# Antibody Fv variants against a Sphingomonas YdaS/YdaT putative antitoxin

Target sequence (possibly one domain of the protein): MALEDHLESPLARAVRVTVGRQSGFARLIGRSQPYVHKLLQDGKRLPGEYVLTVEAATGVSKHDLRPDLYPREGAAPTGQDRPSDLVRAQ

Starting Fv: VH: QVQLVQSGAEVKKPGASVKVSCKASGYNFTISTIHWVRQAPGQGLEWMGRIHIPTGDPKYAPRLQDRVTMTRDTSTSTVYMELSSLRSEDTAVYYCARSTTTALDYWGQGTTVTVSS VL: DVVMTQSPLSLPVTLGQPASISCKSSQSLDDEYGDTYLNWFQQRPGQSPRRLIYEVSNRSSGVPDRFSGSGSGTDFTLKISRVEAEDVGVYYCMQDLQMPITFGQGTRLEIK

Structure prediction before any mutation:
């Protein structure tokens, strides 16, 4: 497996596992293939309006695709001072 | 199993409108795009347009864009195609067909629309 | 618009013999990533179209392996290795590279 696959973004993974890769992904989200290409080239995250569709079709989690829009429940249940914890300890 | 079930046959007069429904089942409707394709008697297939189900965004064939409207209702997994200002050349079988990652993989049974004066 | 041209338009075939249908597009159906937007459909008498082949050569689920597709760029072929009675119908090629989506005129396959 190439090093670039190891560093693969959630969007790039979603495209890779889609039948037809970029062309199939473009069909899935109702956009052109050049649009998908540009998202990948620019390192963009998937626009929020497509996240649920892409999760349903590819299995790539909405929490990975857009953690800012779909935070994991209980991800920070205590509200601990994560920066404080990192500074102190550990 | 994937199914697309269309509404029944219609007989219309010139100048009227027709609205055909297409109900999807057996898959996640919200990952799909529904296309409409028609076939006049003894003729080939003509693409009319499609609607992207997740966003509701339609695209229409230029020849028809002034007369066709496509909508969807995600709560009933149903797409509607409305064609207005009907003419005799609109007499055809109207099909809905699904795309997900590959094009037009499942088709409805067809709806015959007859436009006669 | 991309024009799709099929030949022949009428194809009488002896049962058990091979059949071949040509489809030519007015412009390349390849994209810059090596994907090609050519599909084949079968319409049996009185039935809805059924997709046989997507992206040139991939058989849809349930399509017998006697059907195969090939080609690239602007030239494509659908082959049936041994025609059976159930293969009677009209065959269409279709491009979905650009809107409007366009179909070939159809090739009517008949048993002679």
């Amino acid at each position: 497996m190439a090093l670039e696959d190891h560093l693969e973004s959630p969007l790039a993974r979603a495209v890779r596992v889609t039948v037809g890769r970029q062309s199939g992904f473009a069909r899935l989200i109702g956009r052109s293939q050049p649009y998908v290409h540009k998202l990948l080239q620019d390192g963009k995250r998937l626009p929020g309006e497509y996240v649920l569709t892409v999760e349903a079709a590819t299995g790539v989690s909405k929490h990975d695709l857009r953690p800012d829009l779909y935070p994991r429940e209980g991800a920070a249940p205590t509200g601990q001072d994560r920066p404080s914890d990192l500074v102190r300890a550990q | 199993q994937v199914q697309l079930v269309q509404s029944g046959a219609e007989v219309k007069k010139p100048g009227a409108s027709v609205k055909v429904s297409c109900k999807a089942s057996g898959y996640n409707f919200t990952i799909s795009t529904i296309h409409w394709v028609r076939q006049a008697p003894g003729q080939g297939l003509e693409w009319m347009g499609r609607i992207h189900i997740p966003t509701g965004d339609p695209k229409y064939a230029p020849r028809l864009q002034d007369r066709v409207t496509m909508t969807r209702d995600t709560s009933t997994s149903t797409v509607y195609m409305e064609l207005s200002s009907l003419r005799s050349e609109d007499t055809a079988v109207y099909y809905c067909a699904r795309s997900t990652t590959t094009a037009l993989d499942y088709w409805g049974q067809g709806t015959t629309v007859t436009v006669s004066s | 618009d991309v024009v799709m041209t099929q030949s022949p338009l009428s194809l009488p075939v002896t049962l058990g013999q091979p059949a071949s249908i040509s489809c030519k597009s007015s412009q390349s159906l390849d994209d810059e990533y090596g994907d090609t937007y050519l599909n084949w459909f079968q319409q049996r008498p009185g039935q809805s179209p059924r997709r046989l082949i997507y992206e040139v050569s991939n058989r849809s689920s349930g399509v017998p392996d006697r059907f195969s597709g090939s080609g690239s760029g602007t030239d494509f072929t659908l082959k049936i290795s041994r025609v059976e009675a159930e293969d009677v119908g009209v065959y269409y090629c279709m491009q979905d590279l650009q809107m409007p989506i366009t179909f070939g005129q159809g090739t009517r396959l008949e048993i002679k």

Binder residues carry the prefix H: (heavy chain) or L: (light chain), and unprefixed residues belong to the target. Numbering is sequential along each chain and follows no antibody scheme.

The site was largely helical. The heavy chain covered Thr18, Gly24, the stretch from Arg27 to Gly30, and a patch formed by Tyr50, Thr53, Ala56 and Ala57. The light chain met Ser23, Gln33 and His37, and formed salt bridges to Arg27 through L:Glu55 and L:Asp96.

All structures and binding changes described here were predicted, not measured. Each variant was built on and compared with the parent, the best design up to that point.

## 1. Aspartate in place of H:Thr100

H:Thr100, in CDR-H3, only grazed Gly24, Arg27 and Leu28. Binding-wise, the aspartate variant was predicted to be impaired. It could not be placed reliably on the target, but a charge near Leu28 may have been costly to strip of water.

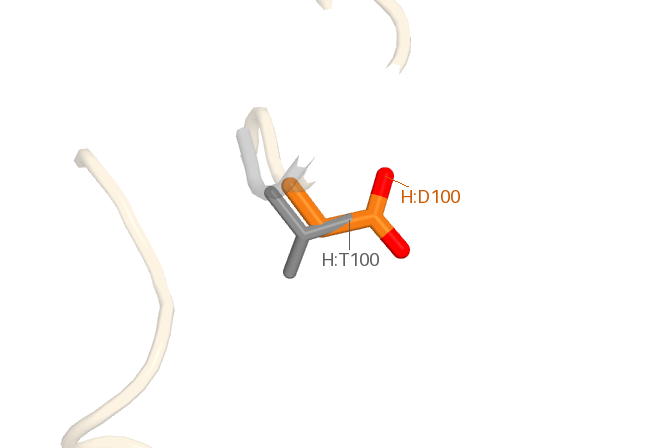
Aspartate in place of H:Thr100, with the old side chain gray and the new one orange; target residues, blue in close-ups, were too distant to draw here. Each close-up shows one of several predicted models, with close polar atoms joined by dashes; the text follows the consensus of the predictions, so the two can differ.

## 2. Proline in place of H:Ala103

H:Ala103, in CDR-H3, made marginal contact with Arg27. The predicted affinity with proline marked an improvement over the parent, and the change was kept. Proline packed against Arg27, and L:Tyr37 gained a hydrogen bond to Gln33. The ring probably offered the arginine more surface while stiffening the loop.

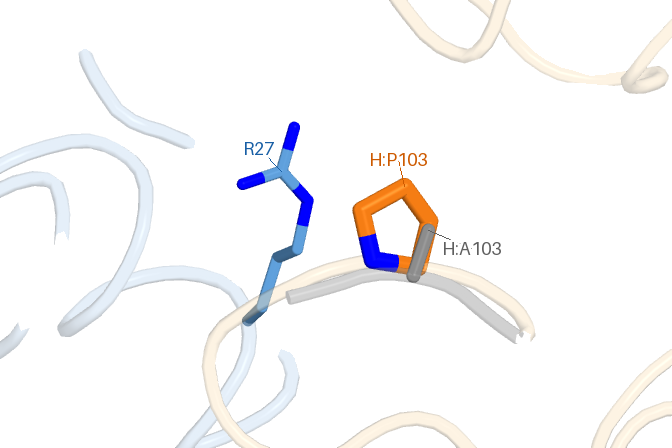
Proline in place of H:Ala103, beside Arg27.

## 3. Phenylalanine in place of H:Thr101, leucine in place of L:Tyr33

H:Thr101 lay against Thr18 and Gly24 and made a backbone hydrogen bond to Arg27, while L:Tyr33 covered Gln33, Pro34 and His37. Engineered into the parent, the pair greatly loosened modelled binding. No dependable pose emerged. Phenylalanine may have crowded Gly24, or leucine may have covered too little surface.

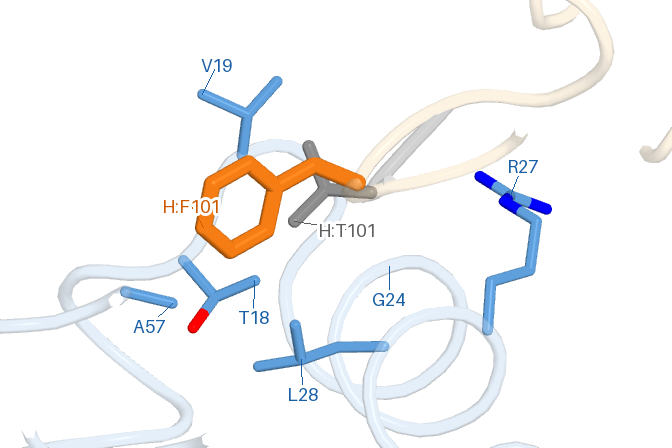
Phenylalanine in place of H:Thr101, with Thr18, Val19, Gly24, Arg27, Leu28 and Ala57.

## 4. Phenylalanine in place of L:Tyr33, glutamate in place of L:Gln98

L:Tyr33, in CDR-L1, rested on Gln33, Pro34 and His37, whereas L:Gln98 had no lasting target contact. Once both changes were introduced, the Fv became a weaker binder in the prediction. Phenylalanine kept Gln33 and His37 but lost Pro34, glutamate found no steady partner, and H:Ile31 lost its packing against Thr53. Either the missing hydroxyl or the added charge could have been responsible.

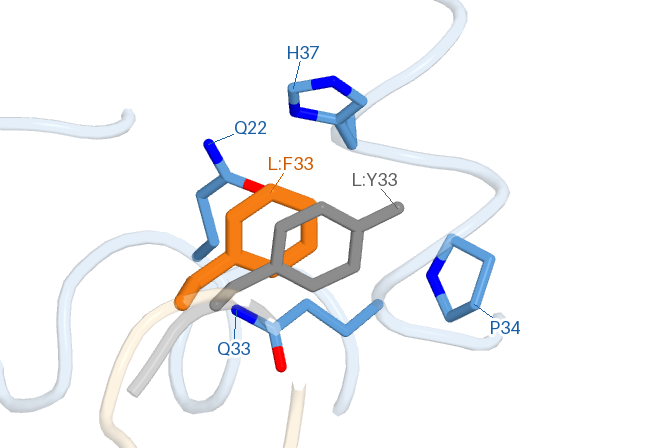
Phenylalanine in place of L:Tyr33, with Gln22, Gln33, Pro34 and His37.

## 5. Glycine in place of H:Pro103

H:Pro103 sat against Arg27. After the change to glycine, the computed affinity was much lower. The pose was uncertain, but glycine presumably gave up both the packing surface and the backbone restraint of the ring.

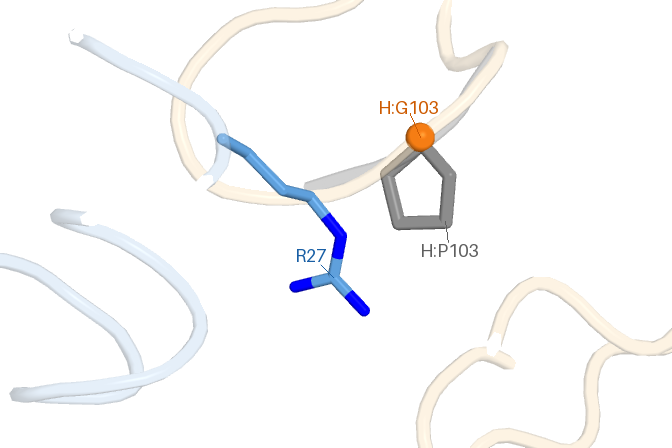
Glycine in place of H:Pro103, overlaid on the parent's pose beside Arg27.

## 6. Glutamate in place of L:Tyr54

L:Tyr54, a framework residue, just brushed Val19. Binding-wise, the glutamate variant was predicted to be severely impaired. No reliable complex was obtained, and so light a contact does not explain the size of the loss. The ring may have supported neighbouring loops, and a carboxylate would be a poor partner for valine.

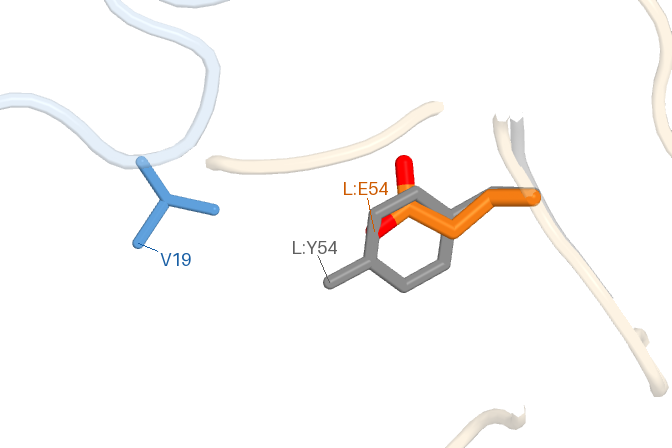
Glutamate in place of L:Tyr54, overlaid on the parent's pose beside Val19.

## 7. Asparagine in place of H:Ile31, phenylalanine in place of H:His52

H:Ile31, in CDR-H1, covered Thr53, Ala56 and Ala57. H:His52, in CDR-H2, hydrogen-bonded to the backbone of Leu28, Ile29 and Gly30 and packed against the latter two. The predicted affinity showed a steep decline from the parent, with no trustworthy pose. Asparagine is polar for an alanine-rich patch and phenylalanine cannot make histidine's hydrogen bonds, so either may have contributed.

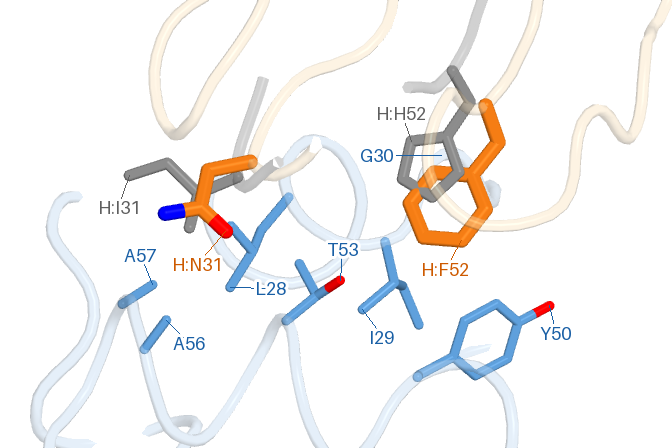
Phenylalanine in place of H:His52 and asparagine in place of H:Ile31, with Leu28 to Gly30, Tyr50, Thr53, Ala56 and Ala57.

## 8. Asparagine in place of H:Ile31, alanine in place of L:Tyr37

H:Ile31 contacted Thr53, Ala56 and Ala57, while L:Tyr37 touched Ser23 and hydrogen-bonded to Gln33. Engineered into the parent, these changes sharply loosened predicted binding. The binding mode was unresolved. Both chains probably lost packing, though the effects could not be separated.

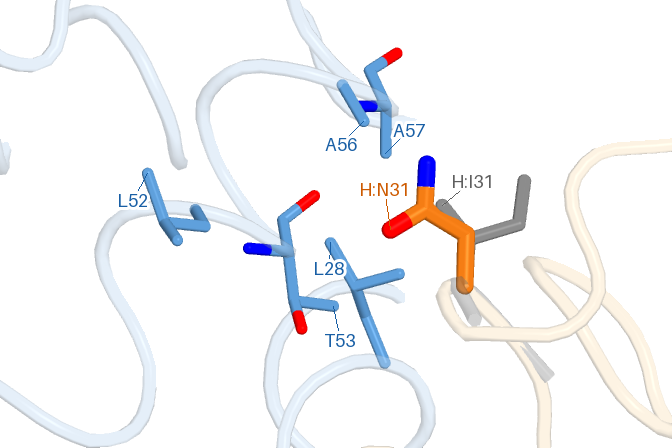
Asparagine in place of H:Ile31, overlaid on the parent's pose with Leu28, Leu52, Thr53, Ala56 and Ala57.

## 9. Leucine in place of L:Tyr37

L:Tyr37, in CDR-L1, leaned on Ser23 and hydrogen-bonded to Gln33. Once leucine was introduced, the Fv became a tighter binder in the model, and this variant became the parent.

Leucine kept the Ser23 contact without the hydrogen bond. H:Thr101 gained packing against Val19 and L:Tyr33 against Gln22, while L:Asp35 lost its Ser23 packing and its bond to Gln33. The interface may have settled differently, but these mixed shifts do not clearly explain the gain.

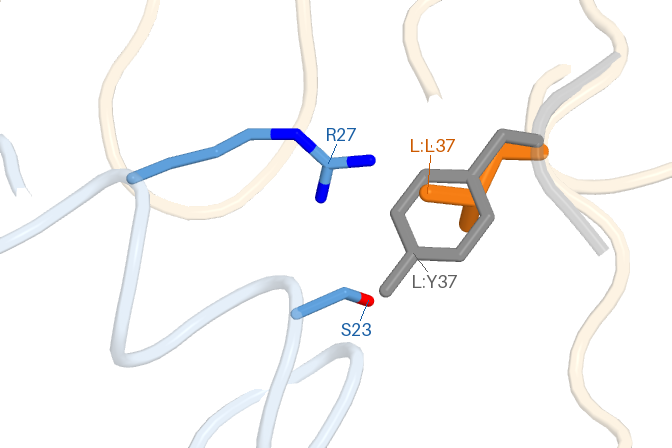
Leucine in place of L:Tyr37, with Ser23 and Arg27 and the old binder overlaid on the new pose.

## 10. Tryptophan in place of H:Pro103

H:Pro103 still packed against Arg27. After the change to tryptophan, the expected affinity was far lower. No convincing pose was found, and the indole was probably too large. Alongside alanine and glycine, this suggested a small space best filled by a compact, rigid residue.

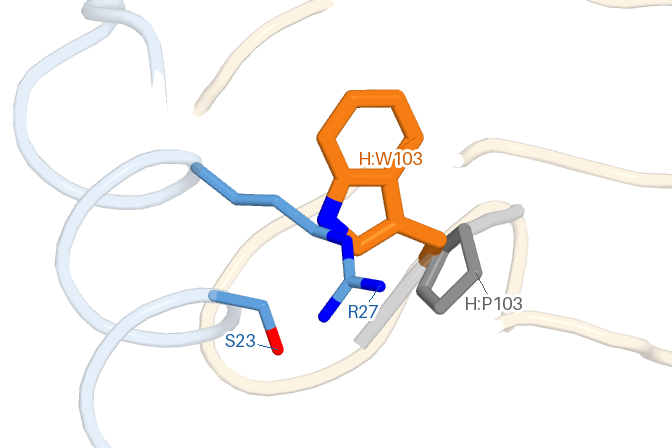
Tryptophan in place of H:Pro103, overlaid on the parent's pose with Ser23 and Arg27.

## 11. Tyrosine in place of H:His52

H:His52 hydrogen-bonded to the backbone from Leu28 to Gly30. Binding-wise, the tyrosine variant was heavily impaired in the prediction. Its contacts could not be established. The longer side chain likely could not reproduce the imidazole's hydrogen-bonding geometry so close to the target's main chain.

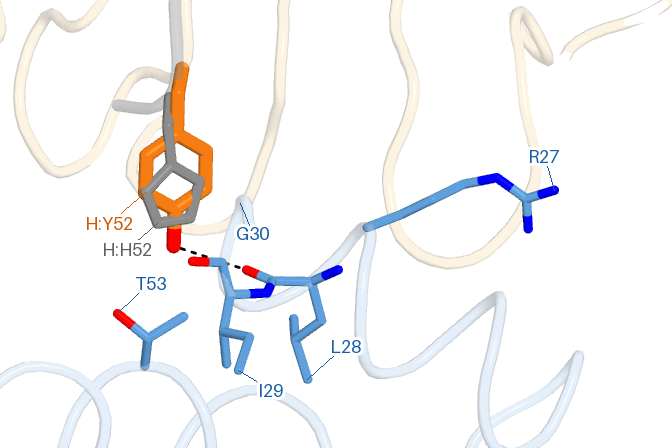
Tyrosine in place of H:His52, with Arg27 to Gly30 and Thr53.

## 12. Isoleucine in place of H:Thr100

H:Thr100 lightly touched Gly24, Arg27 and Leu28. The computed affinity with isoleucine showed an improvement over the parent, and the change was carried forward. Isoleucine touched the same residues just as lightly, while L:Asp31 gained packing against Gln33 and H:Thr101 lost Val19. The direct contacts leave the gain unexplained, although a nonpolar side chain that kept threonine's β-branching may have suited the loop.

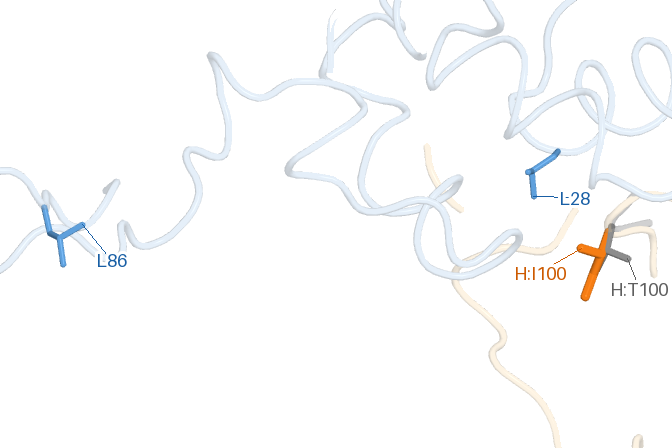
Isoleucine in place of H:Thr100, with Leu28 and Leu86.

## 13. Valine in place of H:Thr55, aspartate in place of H:Thr102

H:Thr55 skimmed Tyr50, and H:Thr102 lay against Val19. After both changes, the predicted affinity was much lower, and no pose was dependable. A charge beside nonpolar Val19 was a plausible cause, but removal of the H:Thr55 hydroxyl could also have mattered.

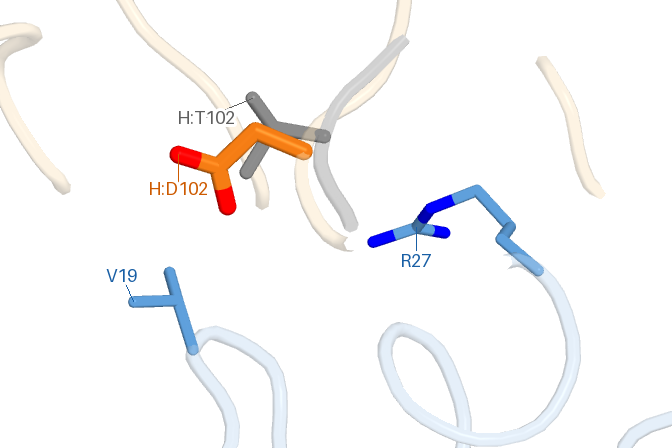
Aspartate in place of H:Thr102, with Val19 and Arg27.

## 14. Arginine in place of H:Ile31, leucine in place of H:Ile100

H:Ile31 rested on Thr53 and Ala57, and H:Ile100 grazed Gly24, Arg27 and Leu28. Engineered into the parent, the pair greatly loosened computed binding. The Fv could not be positioned with confidence. Arginine may have been too long and charged for its patch, or leucine's different branching may have disturbed CDR-H3.

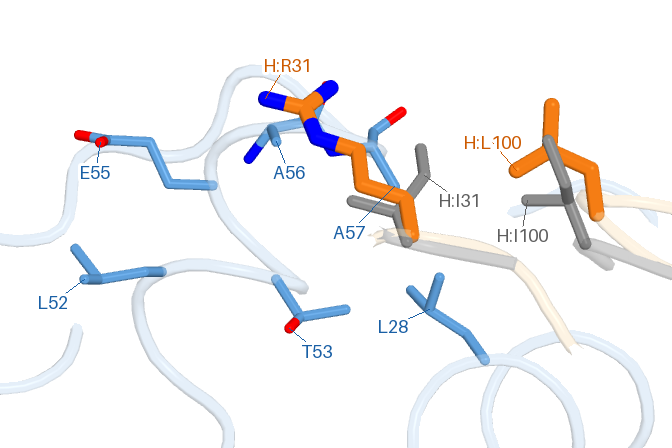
Arginine in place of H:Ile31 and leucine in place of H:Ile100, overlaid on the parent's pose with Leu28, Leu52, Thr53 and Glu55 to Ala57.

## 15. Aspartate in place of H:Thr101

H:Thr101 fitted against Thr18 and Gly24, with a backbone hydrogen bond to Arg27. Once aspartate was introduced, the Fv was predicted to become a far weaker binder. No reliable pose resulted. Burying a carboxylate in this snug spot probably cost more than any attraction to Arg27 could repay.

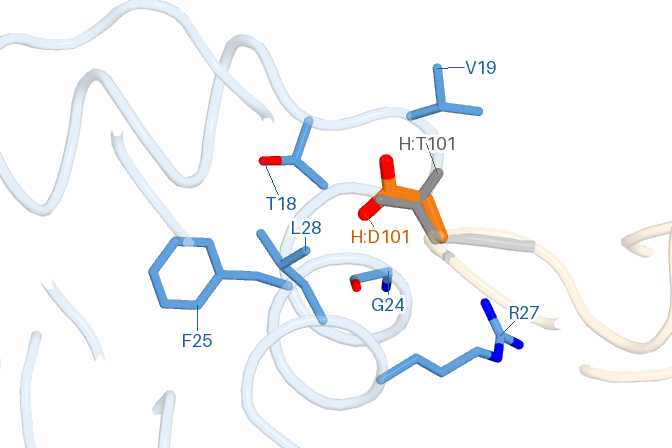
Aspartate in place of H:Thr101, overlaid on the parent's pose with Thr18, Val19, Gly24, Phe25, Arg27 and Leu28.

## 16. Threonine in place of L:Asp31, tyrosine in place of L:Leu37

L:Asp31 packed against and hydrogen-bonded to Gln33, while L:Leu37 touched Ser23. After the two changes, the modelled affinity was higher, and both were kept.

Threonine retained the hydrogen bond to Gln33. The restored tyrosine packed against Ser23 and Arg27 and also bonded to Gln33. L:Asp35 regained its Ser23 packing and Gln33 bond, while H:Thr102 and L:Tyr54 lost their packing against Val19. Because leucine had outperformed tyrosine in variant 9, either threonine supplied the gain or the preference at L:37 depended on the other changes present.

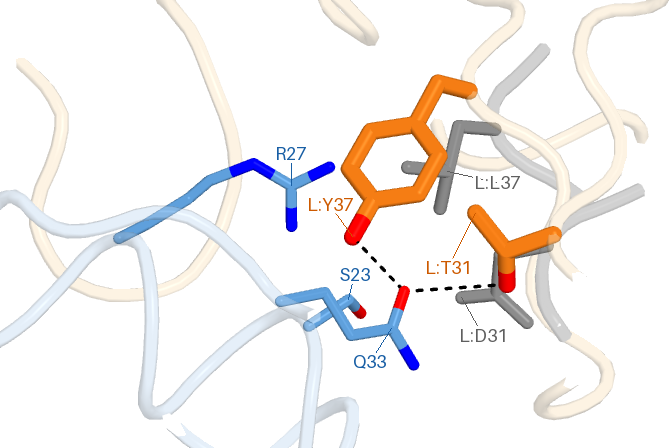
Tyrosine in place of L:Leu37 and threonine in place of L:Asp31, with Ser23, Arg27 and Gln33.

## The best design

Variant 16 was the best overall: VH: QVQLVQSGAEVKKPGASVKVSCKASGYNFTISTIHWVRQAPGQGLEWMGRIHIPTGDPKYAPRLQDRVTMTRDTSTSTVYMELSSLRSEDTAVYYCARSITTPLDYWGQGTTVTVSS VL: DVVMTQSPLSLPVTLGQPASISCKSSQSLDTEYGDTYLNWFQQRPGQSPRRLIYEVSNRSSGVPDRFSGSGSGTDFTLKISRVEAEDVGVYYCMQDLQMPITFGQGTRLEIK

It differed from the start by isoleucine in place of H:Thr100, proline in place of H:Ala103 and threonine in place of L:Asp31. It was predicted to bind far better than the starting Fv. Its interface was modelled with confidence and included a hydrogen bond between the backbones of H:Ile100 and Leu28.

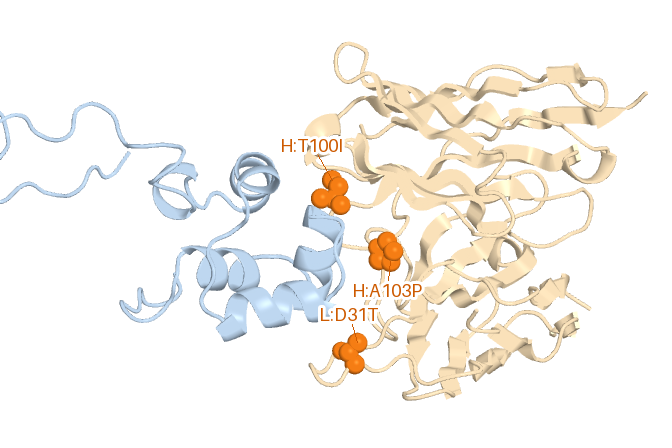
The final complex, with the target pale blue, the binder pale orange and the side chains that differ from the start as orange spheres.

## What the target wants from a binder

The predictions favored enclosing Arg27, with salt bridges from L:Glu55 and L:Asp96, a backbone hydrogen bond from H:Thr101 and packing from proline at H:103. They preferred a nonpolar isoleucine at H:100, a small, uncharged threonine at H:101, and histidine at H:52 to bond with the backbone from Leu28 to Gly30.

On the light chain, the best model surrounded Gln33 with hydrogen bonds from L:Thr31, L:Asp35 and L:Tyr37, although leucine also served at L:37. Hydrophobic H:Ile31 against Thr53 and Ala57, and aromatic L:Tyr33 over Pro34 and His37, appeared worth keeping, but neither was changed alone.

The predictions disfavored acidic residues at H:100, H:101 and L:54, and possibly H:102, despite the target's positively charged Arg27. They also went against glycine or tryptophan at H:103 and a larger aromatic ring at H:52.